Researcher: The problem here is a mixed surface. The target is RelE, an addiction module toxin from Devosia, and the site sets greasy residues such as Trp10, Ile15, Leu18 and Val19 beside basic Lys23, Arg26 and Arg27, with acidic Glu130, Glu134 and Glu137 further along. A binder has to bury the first group without leaving the charges unanswered. The starting point is an antibody Fv, numbered sequentially along each chain.

Target sequence: MPGVQKPLSWLTPSISELVDLPKAVRREFGYKLSLLQHGDEQESPDIKRFGEDDRIAHLTKVVVNGADGNTYRLAATVEFEEGIWVIDVFVKKSSSGISTPQKDIERIVRRLKRLKEFRASPEGQKIIQEMKAEYAEAVRFKETTEMPGSKYRRK

Starting heavy and light chains: VH: EVQLVESGAEVVKPGASVKMSCKASGYTSTNTRMHWIKQTPGQGLEWIGAIYTGSGYASYTQKFKVKATLTSDKSSSTAYMQLSSLTSEDSAVYFCARDGPDNWIVIAYWGQGTSVTVSS VL: DIVMTQSPASLTVSLGQRATISCRASKSIGREIGNGLHWYQQRPGQPPKLLIYLVSRLNSGVPARFNGSGSGTDFTLNIHPVEEEDAATYYCQHEKFRRPTFGSGTKLEIK

The predicted pose of the binder on its target:
Amino acid sequence: MPGVQKPLSWLTPSISELVDLPKAVRREFGYKLSLLQHGDEQESPDIKRFGEDDRIAHLTKVVVNGADGNTYRLAATVEFEEGIWVIDVFVKKSSSGISTPQKDIERIVRRLKRLKEFRASPEGQKIIQEMKAEYAEAVRFKETTEMPGSKYRRK
Amino acid sequence: EVQLVESGAEVVKPGASVKMSCKASGYTSTNTRMHWIKQTPGQGLEWIGAIYTGSGYASYTQKFKVKATLTSDKSSSTAYMQLSSLTSEDSAVYFCARDGPDNWIVIAYWGQGTSVTVSS
Amino acid sequence: DIVMTQSPASLTVSLGQRATISCRASKSIGREIGNGLHWYQQRPGQPPKLLIYLVSRLNSGVPARFNGSGSGTDFTLNIHPVEEEDAATYYCQHEKFRRPTFGSGTKLEIK
Repeated sequence: MPGVQKPLSWLTPSISELVDLPKAVRREFGYKLSLLQHGDEQESPDIKRFGEDDRIAHLTKVVVNGADGNTYRLAATVEFEEGIWVIDVFVKKSSSGISTPQKDIERIVRRLKRLKEFRASPEGQKIIQEMKAEYAEAVRFKETTEMPGSKYRRK
Repeated sequence: EVQLVESGAEVVKPGASVKMSCKASGYTSTNTRMHWIKQTPGQGLEWIGAIYTGSGYASYTQKFKVKATLTSDKSSSTAYMQLSSLTSEDSAVYFCARDGPDNWIVIAYWGQGTSVTVSS
Repeated sequence: DIVMTQSPASLTVSLGQRATISCRASKSIGREIGNGLHWYQQRPGQPPKLLIYLVSRLNSGVPARFNGSGSGTDFTLNIHPVEEEDAATYYCQHEKFRRPTFGSGTKLEIK
């Protein structure tokens, strides 16, 4: 639902991969993930799909260009109704051209499989229900605040 | 240099409401939450809720959904918490806190706290 | 929800010795999803201050004598050598979907 904040969960070890990045890069991922969480991904040309492999073509790729000449990439799912799952964060050295290296594609494929297995597990189903409850709260907030005096702002 | 400055101590009567403020300075990111945390002797730290200052979306724990209302004023970089229908159990120190600008996955900065005393 | 239980509730440690503070989660943390576990220091009359994030990573400006470790349900904050300025209450904190839950707290006194 546009303008409603989707919950976000981190498949291990993606949060550790994020915090290992340069400070400016982490800050930019925070902004772009906020766009993704609010359904505003069209506001950034650096939020796109993987195009290199059919197994991951539906995943969202978030790109941040570093001052060091490297590009940093984040792989996320947006297809699930409970919210967003961040599954991989990695660096692409400036020498690699624009496509995702094969080693990173294979890692993302393995992690997507691990995520699907987790989501099917009893613990995963409990997390999904908690994420859905959080999302329902955000929907109710938006519905409550769209009457006179709404303070919800994009930017 | 991120700083959070909270409004001053409040002494109020049971049944009243109080609205406290938290002004942020040195902070430029739009992708942060302002958290509110209650501290009482014997109960330690209790998370009340948080507001995304960019969107105005606020979430609360179940315990505080009726008690607390979080708002923000983006133009002044100020977040607010209103507590309603005060009882002696609401006497506490209330902190605002926020996620770091470059380490936004963790609460990194805290205000000095607002003491609220509900005197019967 | 995950309950965070700290032990001991208080301890007294001689200057220069080791302080060990435990935090136990009611369910395993970080195995499949990377929920955070963090440590805060609160000196008397001051707000809490972030010490350690994601189990073992020192926050900027935190001395190396602070060390975090653990996995699953059991997490530890070690302080060695203990300094006078370390007299404080220490809290662990877990977060799920950006919803913090704090531990019960451990008061450290220096003798």

Modeller: One caution applies throughout: the structures are computed, and the effect of each sequence change is inferred from how a structure prediction model scores the interface, so nothing here is measured. Each mutant is compared with the parent, meaning the best design so far.

Researcher: Would it be possible for you to tell me how binding shifts, if at all, with valine in place of heavy Ser55, in CDR-H2, plus leucine in place of light Arg31, in CDR-L1?

Modeller: It is predicted to shift sharply downward, so the parent stays. Heavy Ser55 has only a marginal contact with the target's His38, and Val55 merely grazes Phe141. Light Arg31 gives the target's Thr12 a backbone hydrogen bond, which Leu31 loses. Heavy Asn31 also loses its hydrogen bond to the target's Ser34. The lost polar contacts may contribute, but the two substitutions can't be separated.

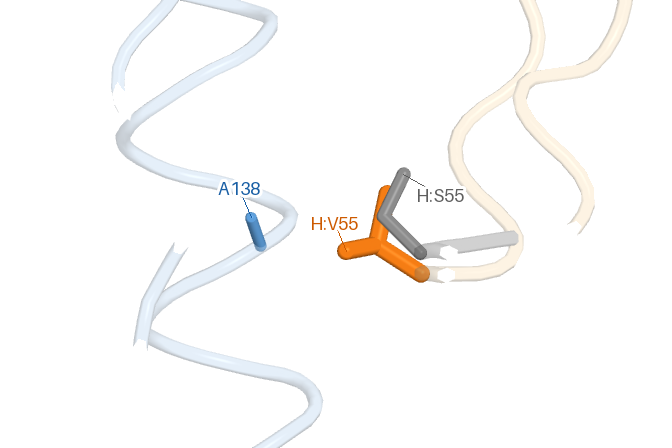
Close-up of valine in place of heavy Ser55, with the old binder laid onto the new pose: old side chain gray, new one orange, the target's Ala138 blue. Each close-up shows one of several predicted models, with close polar atoms joined by dashes; the text goes by what most predictions agree on, which may be fewer bonds.

Researcher: Should glutamate in place of heavy Asp102, in CDR-H3, be avoided?

Modeller: Not necessarily; it is predicted to be neutral, and the parent is kept. Asp102 lies against the target's Lys23 and forms a salt bridge with Arg27. Glu102 does both as well, presumably because it carries the same negative charge on a slightly longer side chain.

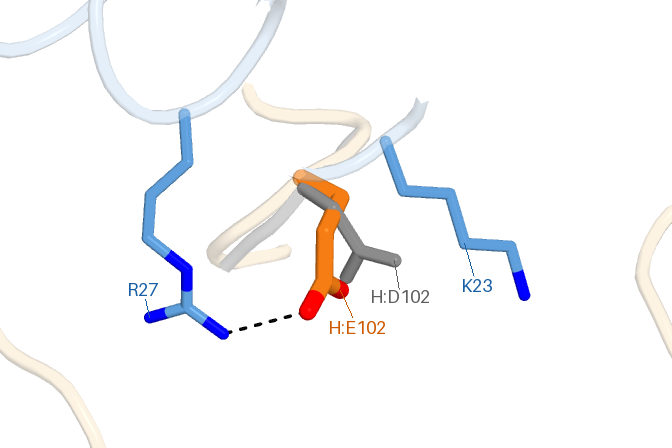
Close-up of glutamate in place of heavy Asp102, with the target's Lys23 and Arg27.

Researcher: Does phenylalanine in place of light Leu54, in CDR-L2, together with leucine in place of light Arg99, in CDR-L3, weaken or strengthen binding to the target?

Modeller: It weakens it, by a large predicted margin, so the parent is unchanged. Phe54 still covers the target's Ile15 and Val19, as Leu54 does. Leu99 has no steady target contact, whereas Arg99 pairs with Glu134. An uncharged side chain can't replace that salt bridge, which may be part of the loss. But the whole pose also shifts, with heavy-chain contacts rearranging around the target's Gln5 and Ser34, so neither substitution can be blamed alone.

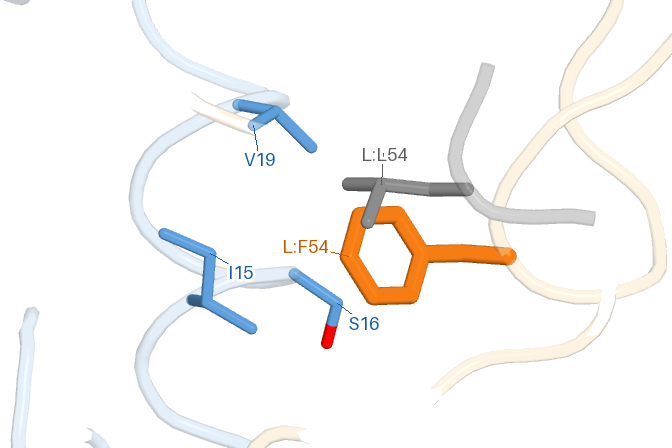
Close-up of phenylalanine in place of light Leu54, with the target's Ile15, Ser16 and Val19.

Researcher: Would you expect tyrosine in place of heavy Trp104, in CDR-H3, to help this binder engage the target?

Modeller: No, it is expected to hinder engagement, and the parent stands. Trp104 packs against the target's Trp10, Leu18, Gly30 and Leu33, and its side chain hydrogen-bonds to the backbone of Arg26. Tyr104 keeps the first three but loses Leu33 and the hydrogen bond. The likely reason is size: tyrosine is aromatic too, but smaller.

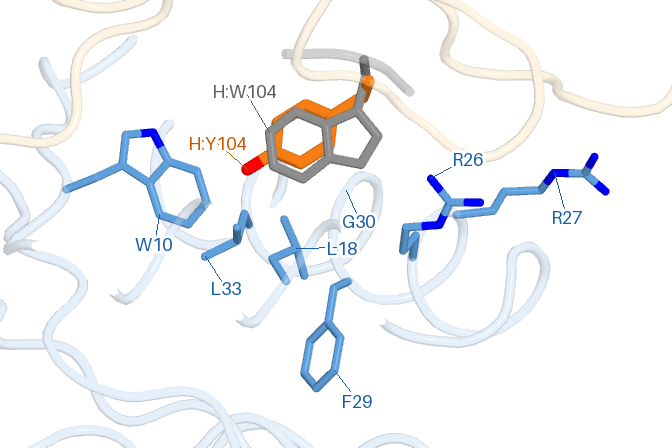
Close-up of tyrosine in place of heavy Trp104, with the target's Trp10, Leu18, Arg26, Arg27, Phe29, Gly30 and Leu33.

Researcher: How does binding shift, if at all, with methionine in place of light Ile33, in CDR-L1?

Modeller: The prediction is a large downward shift, and the parent remains. Ile33 sits among the target's Trp85, Phe118 and Ile127, and its backbone hydrogen-bonds to Thr12. Met33 isn't placed reliably enough for its contacts to be read. Both side chains are hydrophobic, so greasiness alone doesn't explain the drop, and the model offers no clear cause.

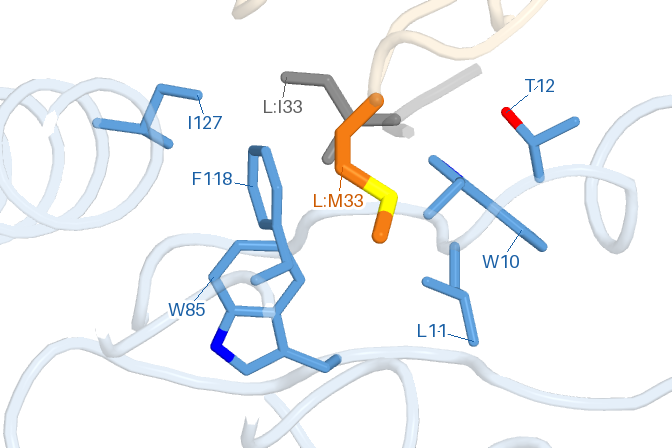
Close-up of methionine in place of light Ile33, with the target's Trp10, Leu11, Thr12, Trp85, Phe118 and Ile127.

Researcher: Should tryptophan in place of heavy Tyr57, in CDR-H2, combined with serine in place of light Arg99, be avoided?

Modeller: Yes, predicted binding drops, and the parent is retained. Tyr57 rests on the target's Gln5, Ala138 and Phe141; Trp57 leaves all three and lies on His38 instead. Ser99 swaps the salt bridge with Glu134 for a hydrogen bond. Tryptophan's bulk may not fit where tyrosine sits, but the pair leaves the cause open.

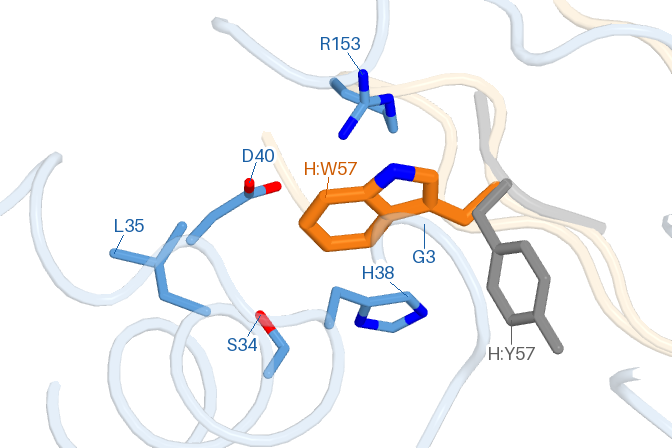
Close-up of tryptophan in place of heavy Tyr57, with the old binder laid onto the new pose and the target's Gly3, Ser34, Leu35, His38, Asp40 and Arg153.

Researcher: Does phenylalanine in place of heavy Asn31, in CDR-H1, with leucine in place of heavy Asn103, in CDR-H3, weaken or strengthen binding?

Modeller: It strengthens it, according to the prediction, and this mutant becomes the parent. Asn31 makes hydrogen bonds to the target's Ser34 and the backbone of Gly30. Phe31 gives those up and spreads over Gly30, Tyr31 and Ser34. Leu103, like Asn103, has only a glancing contact with the target, near Val19. The new aromatic packing probably outweighs the lost hydrogen bonds, though the credit can't be divided between the two substitutions.

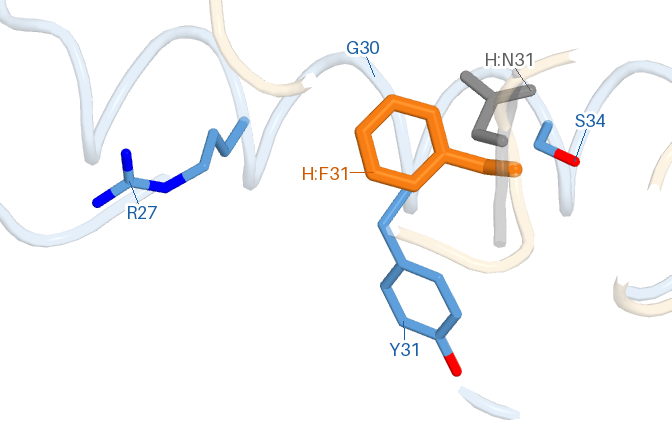
Close-up of phenylalanine in place of heavy Asn31, with the target's Arg27, Gly30, Tyr31 and Ser34.

Researcher: Would you expect phenylalanine in place of light Gly36, in CDR-L1, to help this binder engage the target?

Modeller: Yes, it is predicted to help, and this mutant is the new parent. Gly36 has no steady target contact. Phe36 packs against the target's Trp10 and Ile15, so a position that contributed nothing directly now covers hydrophobic surface. As a lone substitution, it earns the gain itself.

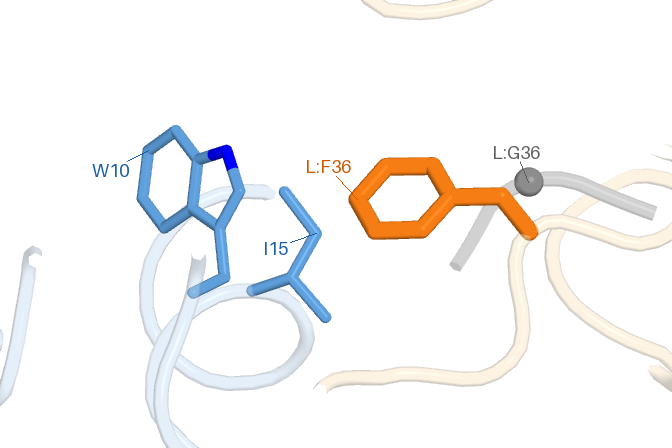
Close-up of phenylalanine in place of light Gly36, with the target's Trp10 and Ile15.

Researcher: Could you tell me how binding shifts, if at all, with tyrosine in place of light Arg57, in CDR-L2?

Modeller: It isn't predicted to shift, so the parent carries on. Arg57 packs against the target's Val19 and forms a salt bridge with Asp20. Tyr57 keeps the packing and reaches Asp20 through a hydrogen bond. A polar aromatic side chain seems an adequate substitute for the charge here.

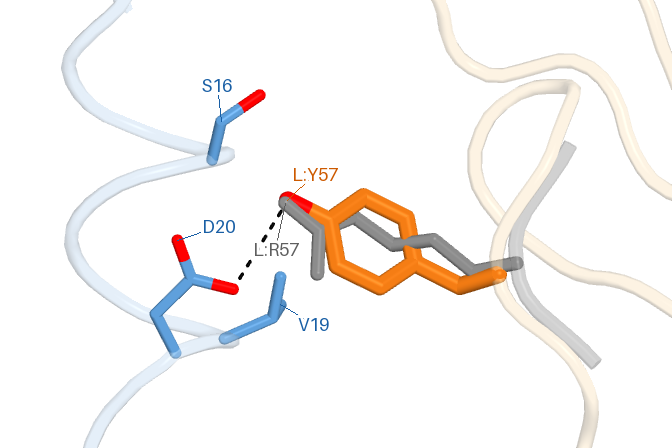
Close-up of tyrosine in place of light Arg57, with the target's Ser16, Val19 and Asp20.

Researcher: Should glutamine in place of heavy Asp102, alongside lysine in place of light Arg31, be avoided?

Modeller: Not necessarily; the pair is predicted to be neutral, and the parent stays. Gln102 keeps the packing on the target's Lys23 and the backbone hydrogen bond to Arg26, but, being uncharged, loses the salt bridge with Arg27. Lys31 preserves the backbone hydrogen bond to Thr12. The Arg27 salt bridge therefore looks dispensable, unless Lys31 is quietly compensating.

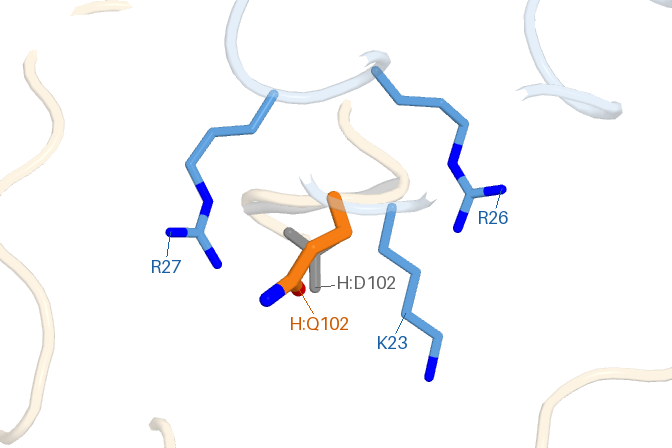
Close-up of glutamine in place of heavy Asp102, with the target's Lys23, Arg26 and Arg27.

Researcher: Does glycine in place of heavy Trp104 weaken or strengthen binding to the target?

Modeller: It weakens it, the model predicts, and the parent is unchanged. Gly104 has no side chain to offer, so every Trp104 contact goes: Trp10, Leu18, Gly30, Leu33 and the hydrogen bond to the Arg26 backbone. Heavy Leu103 moves onto the target's Leu18, which evidently doesn't make up for the missing aromatic bulk.

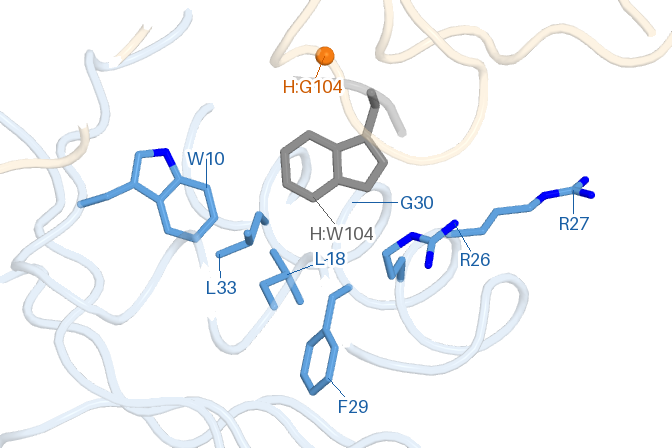
Close-up of glycine in place of heavy Trp104, with the target's Trp10, Leu18, Arg26, Arg27, Phe29, Gly30 and Leu33.

Researcher: Would phenylalanine in place of heavy Tyr57, plus valine in place of its neighbour heavy Ala58, be expected to help the binder engage the target?

Modeller: No, predicted engagement seems unaffected, and the parent is kept. Tyr57 packs against the target's Ala138 and Phe141; Phe57 holds Ala138, loses Phe141 and picks up Gln5. Val58 only skims Phe141, where Ala58 packs. Since the aromatic ring is retained, tyrosine's hydroxyl appears unnecessary, though one substitution could be masking the other.

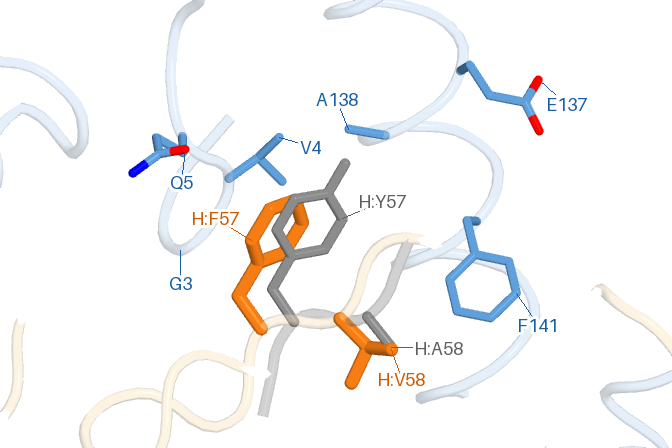
Close-up of phenylalanine in place of heavy Tyr57 and valine in place of heavy Ala58, with the target's Gly3, Val4, Gln5, Glu137, Ala138 and Phe141.

Researcher: How does binding shift, if at all, with histidine in place of heavy Ser55?

Modeller: No shift is predicted, and the parent remains. Ser55 has no steady target contact in this parent, while His55 packs against the target's His38. That added contact brings no predicted gain, and the contacts don't show why.

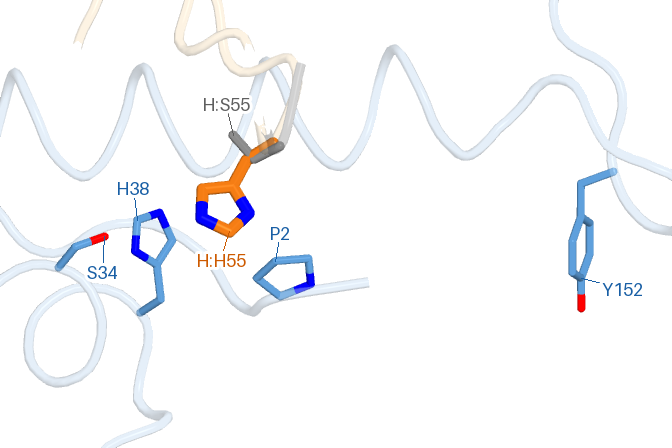
Close-up of histidine in place of heavy Ser55, with the target's Pro2, Ser34, His38 and Tyr152.

Researcher: Should serine in place of heavy Tyr57, with leucine in place of light Gly34, in CDR-L1, be avoided?

Modeller: Yes, binding is predicted to drop, so the parent stands. Ser57 is too small to keep Tyr57's packing and touches nothing steadily. Leu34 gains the target's Ile15 but loses Gly34's backbone hydrogen bonds to Trp10 and Thr12. Either loss could matter, and the pair doesn't say which does.

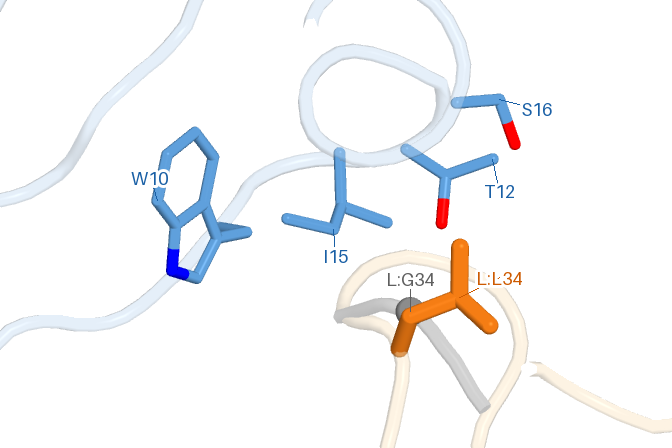
Close-up of leucine in place of light Gly34, with the target's Trp10, Thr12, Ile15 and Ser16.

Researcher: Does proline in place of heavy Asp102 weaken or strengthen binding?

Modeller: It weakens it, with a large predicted drop, and the parent is retained. Pro102 keeps the backbone hydrogen bond to the target's Arg26 but loses Lys23 and the Arg27 salt bridge. Nearby, heavy Trp104 loses Trp10, Leu33 and its own hydrogen bond to Arg26. Gln102 also lacks the charge yet came out neutral, so the disturbance of Trp104 is the likelier cause.

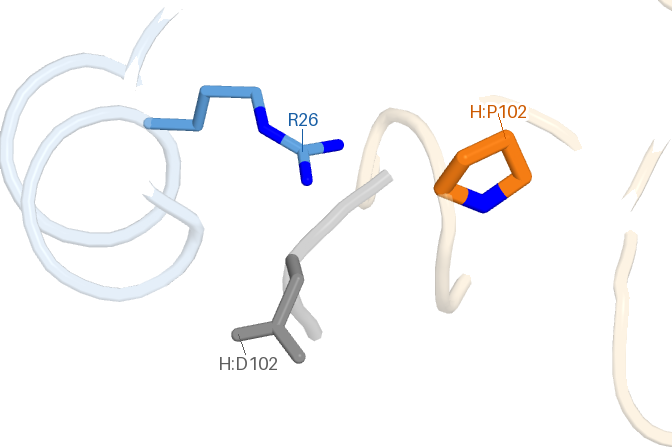
Close-up of proline in place of heavy Asp102, with the old binder laid onto the new pose and the target's Arg26.

Researcher: Would you expect asparagine in place of light Tyr53, a framework residue, and proline in place of light Leu54 to help the binder engage the target?

Modeller: No, together they are predicted to hinder it badly, and the parent is unchanged. Asn53 loses Tyr53's packing on the target's Val19, and Pro54 keeps Val19 but drops Ile15. The pose shifts too: heavy Phe31 comes away from Arg27, Gly30 and Tyr31, while heavy Trp104 moves onto Ile15 and Val19. Less hydrophobic cover from the light chain may be the trigger, but the two substitutions remain entangled.

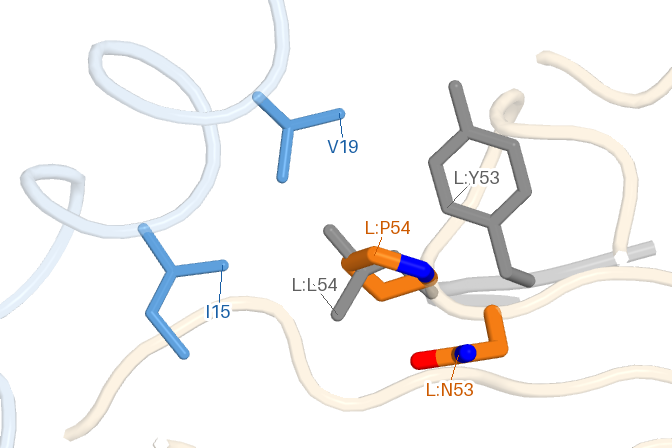
Close-up of proline in place of light Leu54 and asparagine in place of light Tyr53, with the target's Ile15 and Val19.

Researcher: Which design is the best overall, then?

Modeller: The parent carrying heavy Phe31, heavy Leu103 and light Phe36, which is predicted to be far better than the starting design.

Best design, heavy and light chains: VH: EVQLVESGAEVVKPGASVKMSCKASGYTSTFTRMHWIKQTPGQGLEWIGAIYTGSGYASYTQKFKVKATLTSDKSSSTAYMQLSSLTSEDSAVYFCARDGPDLWIVIAYWGQGTSVTVSS VL: DIVMTQSPASLTVSLGQRATISCRASKSIGREIGNFLHWYQQRPGQPPKLLIYLVSRLNSGVPARFNGSGSGTDFTLNIHPVEEEDAATYYCQHEKFRRPTFGSGTKLEIK

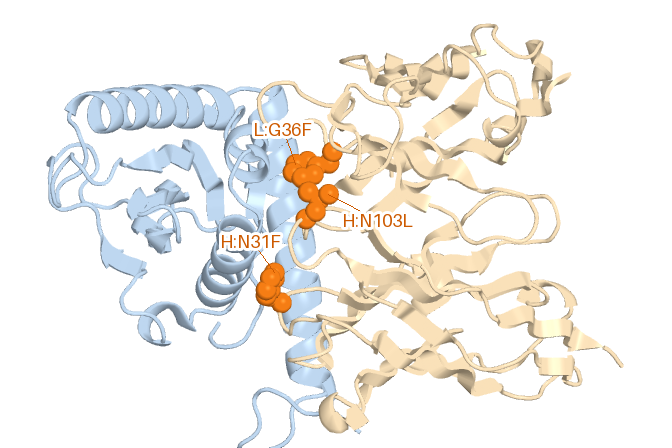
The whole final complex, with the target pale blue, the binder pale orange, and the side chains that differ from the start shown as orange spheres.

Researcher: So what does this target want from a binder?

Modeller: The predictions favor large, well-placed hydrophobic side chains over the greasy surface. Heavy 104 has the clearest demand: tryptophan, since both tyrosine and glycine cost binding on their own. Light 36 rewards phenylalanine against Trp10 and Ile15. Light 33 should stay isoleucine, as even methionine is costly. Phenylalanine at heavy 31 is favored, with the proviso that it arrived with Leu103.

Heavy 57 seems to want a tyrosine-sized aromatic: phenylalanine is tolerated, while tryptophan and serine appear only in losing pairs. Light Tyr53 and Leu54 are best left alone, though their separate roles are unresolved.

Around the charges, there is more latitude. Heavy 102 accepts aspartate, glutamate and apparently glutamine, but not proline. Light 57 accepts arginine or tyrosine facing Asp20. Light 31 tolerates lysine, while leucine is suspect. Arginine at light 99, facing Glu134, is the cautious choice, because both replacements came in losing pairs. Glycine at light 34 is likewise worth keeping for its backbone hydrogen bonds. Heavy 55 offers little: histidine is neutral, and valine appears only in a losing pair.

Above all, avoid shrinking the central tryptophan or putting proline beside it.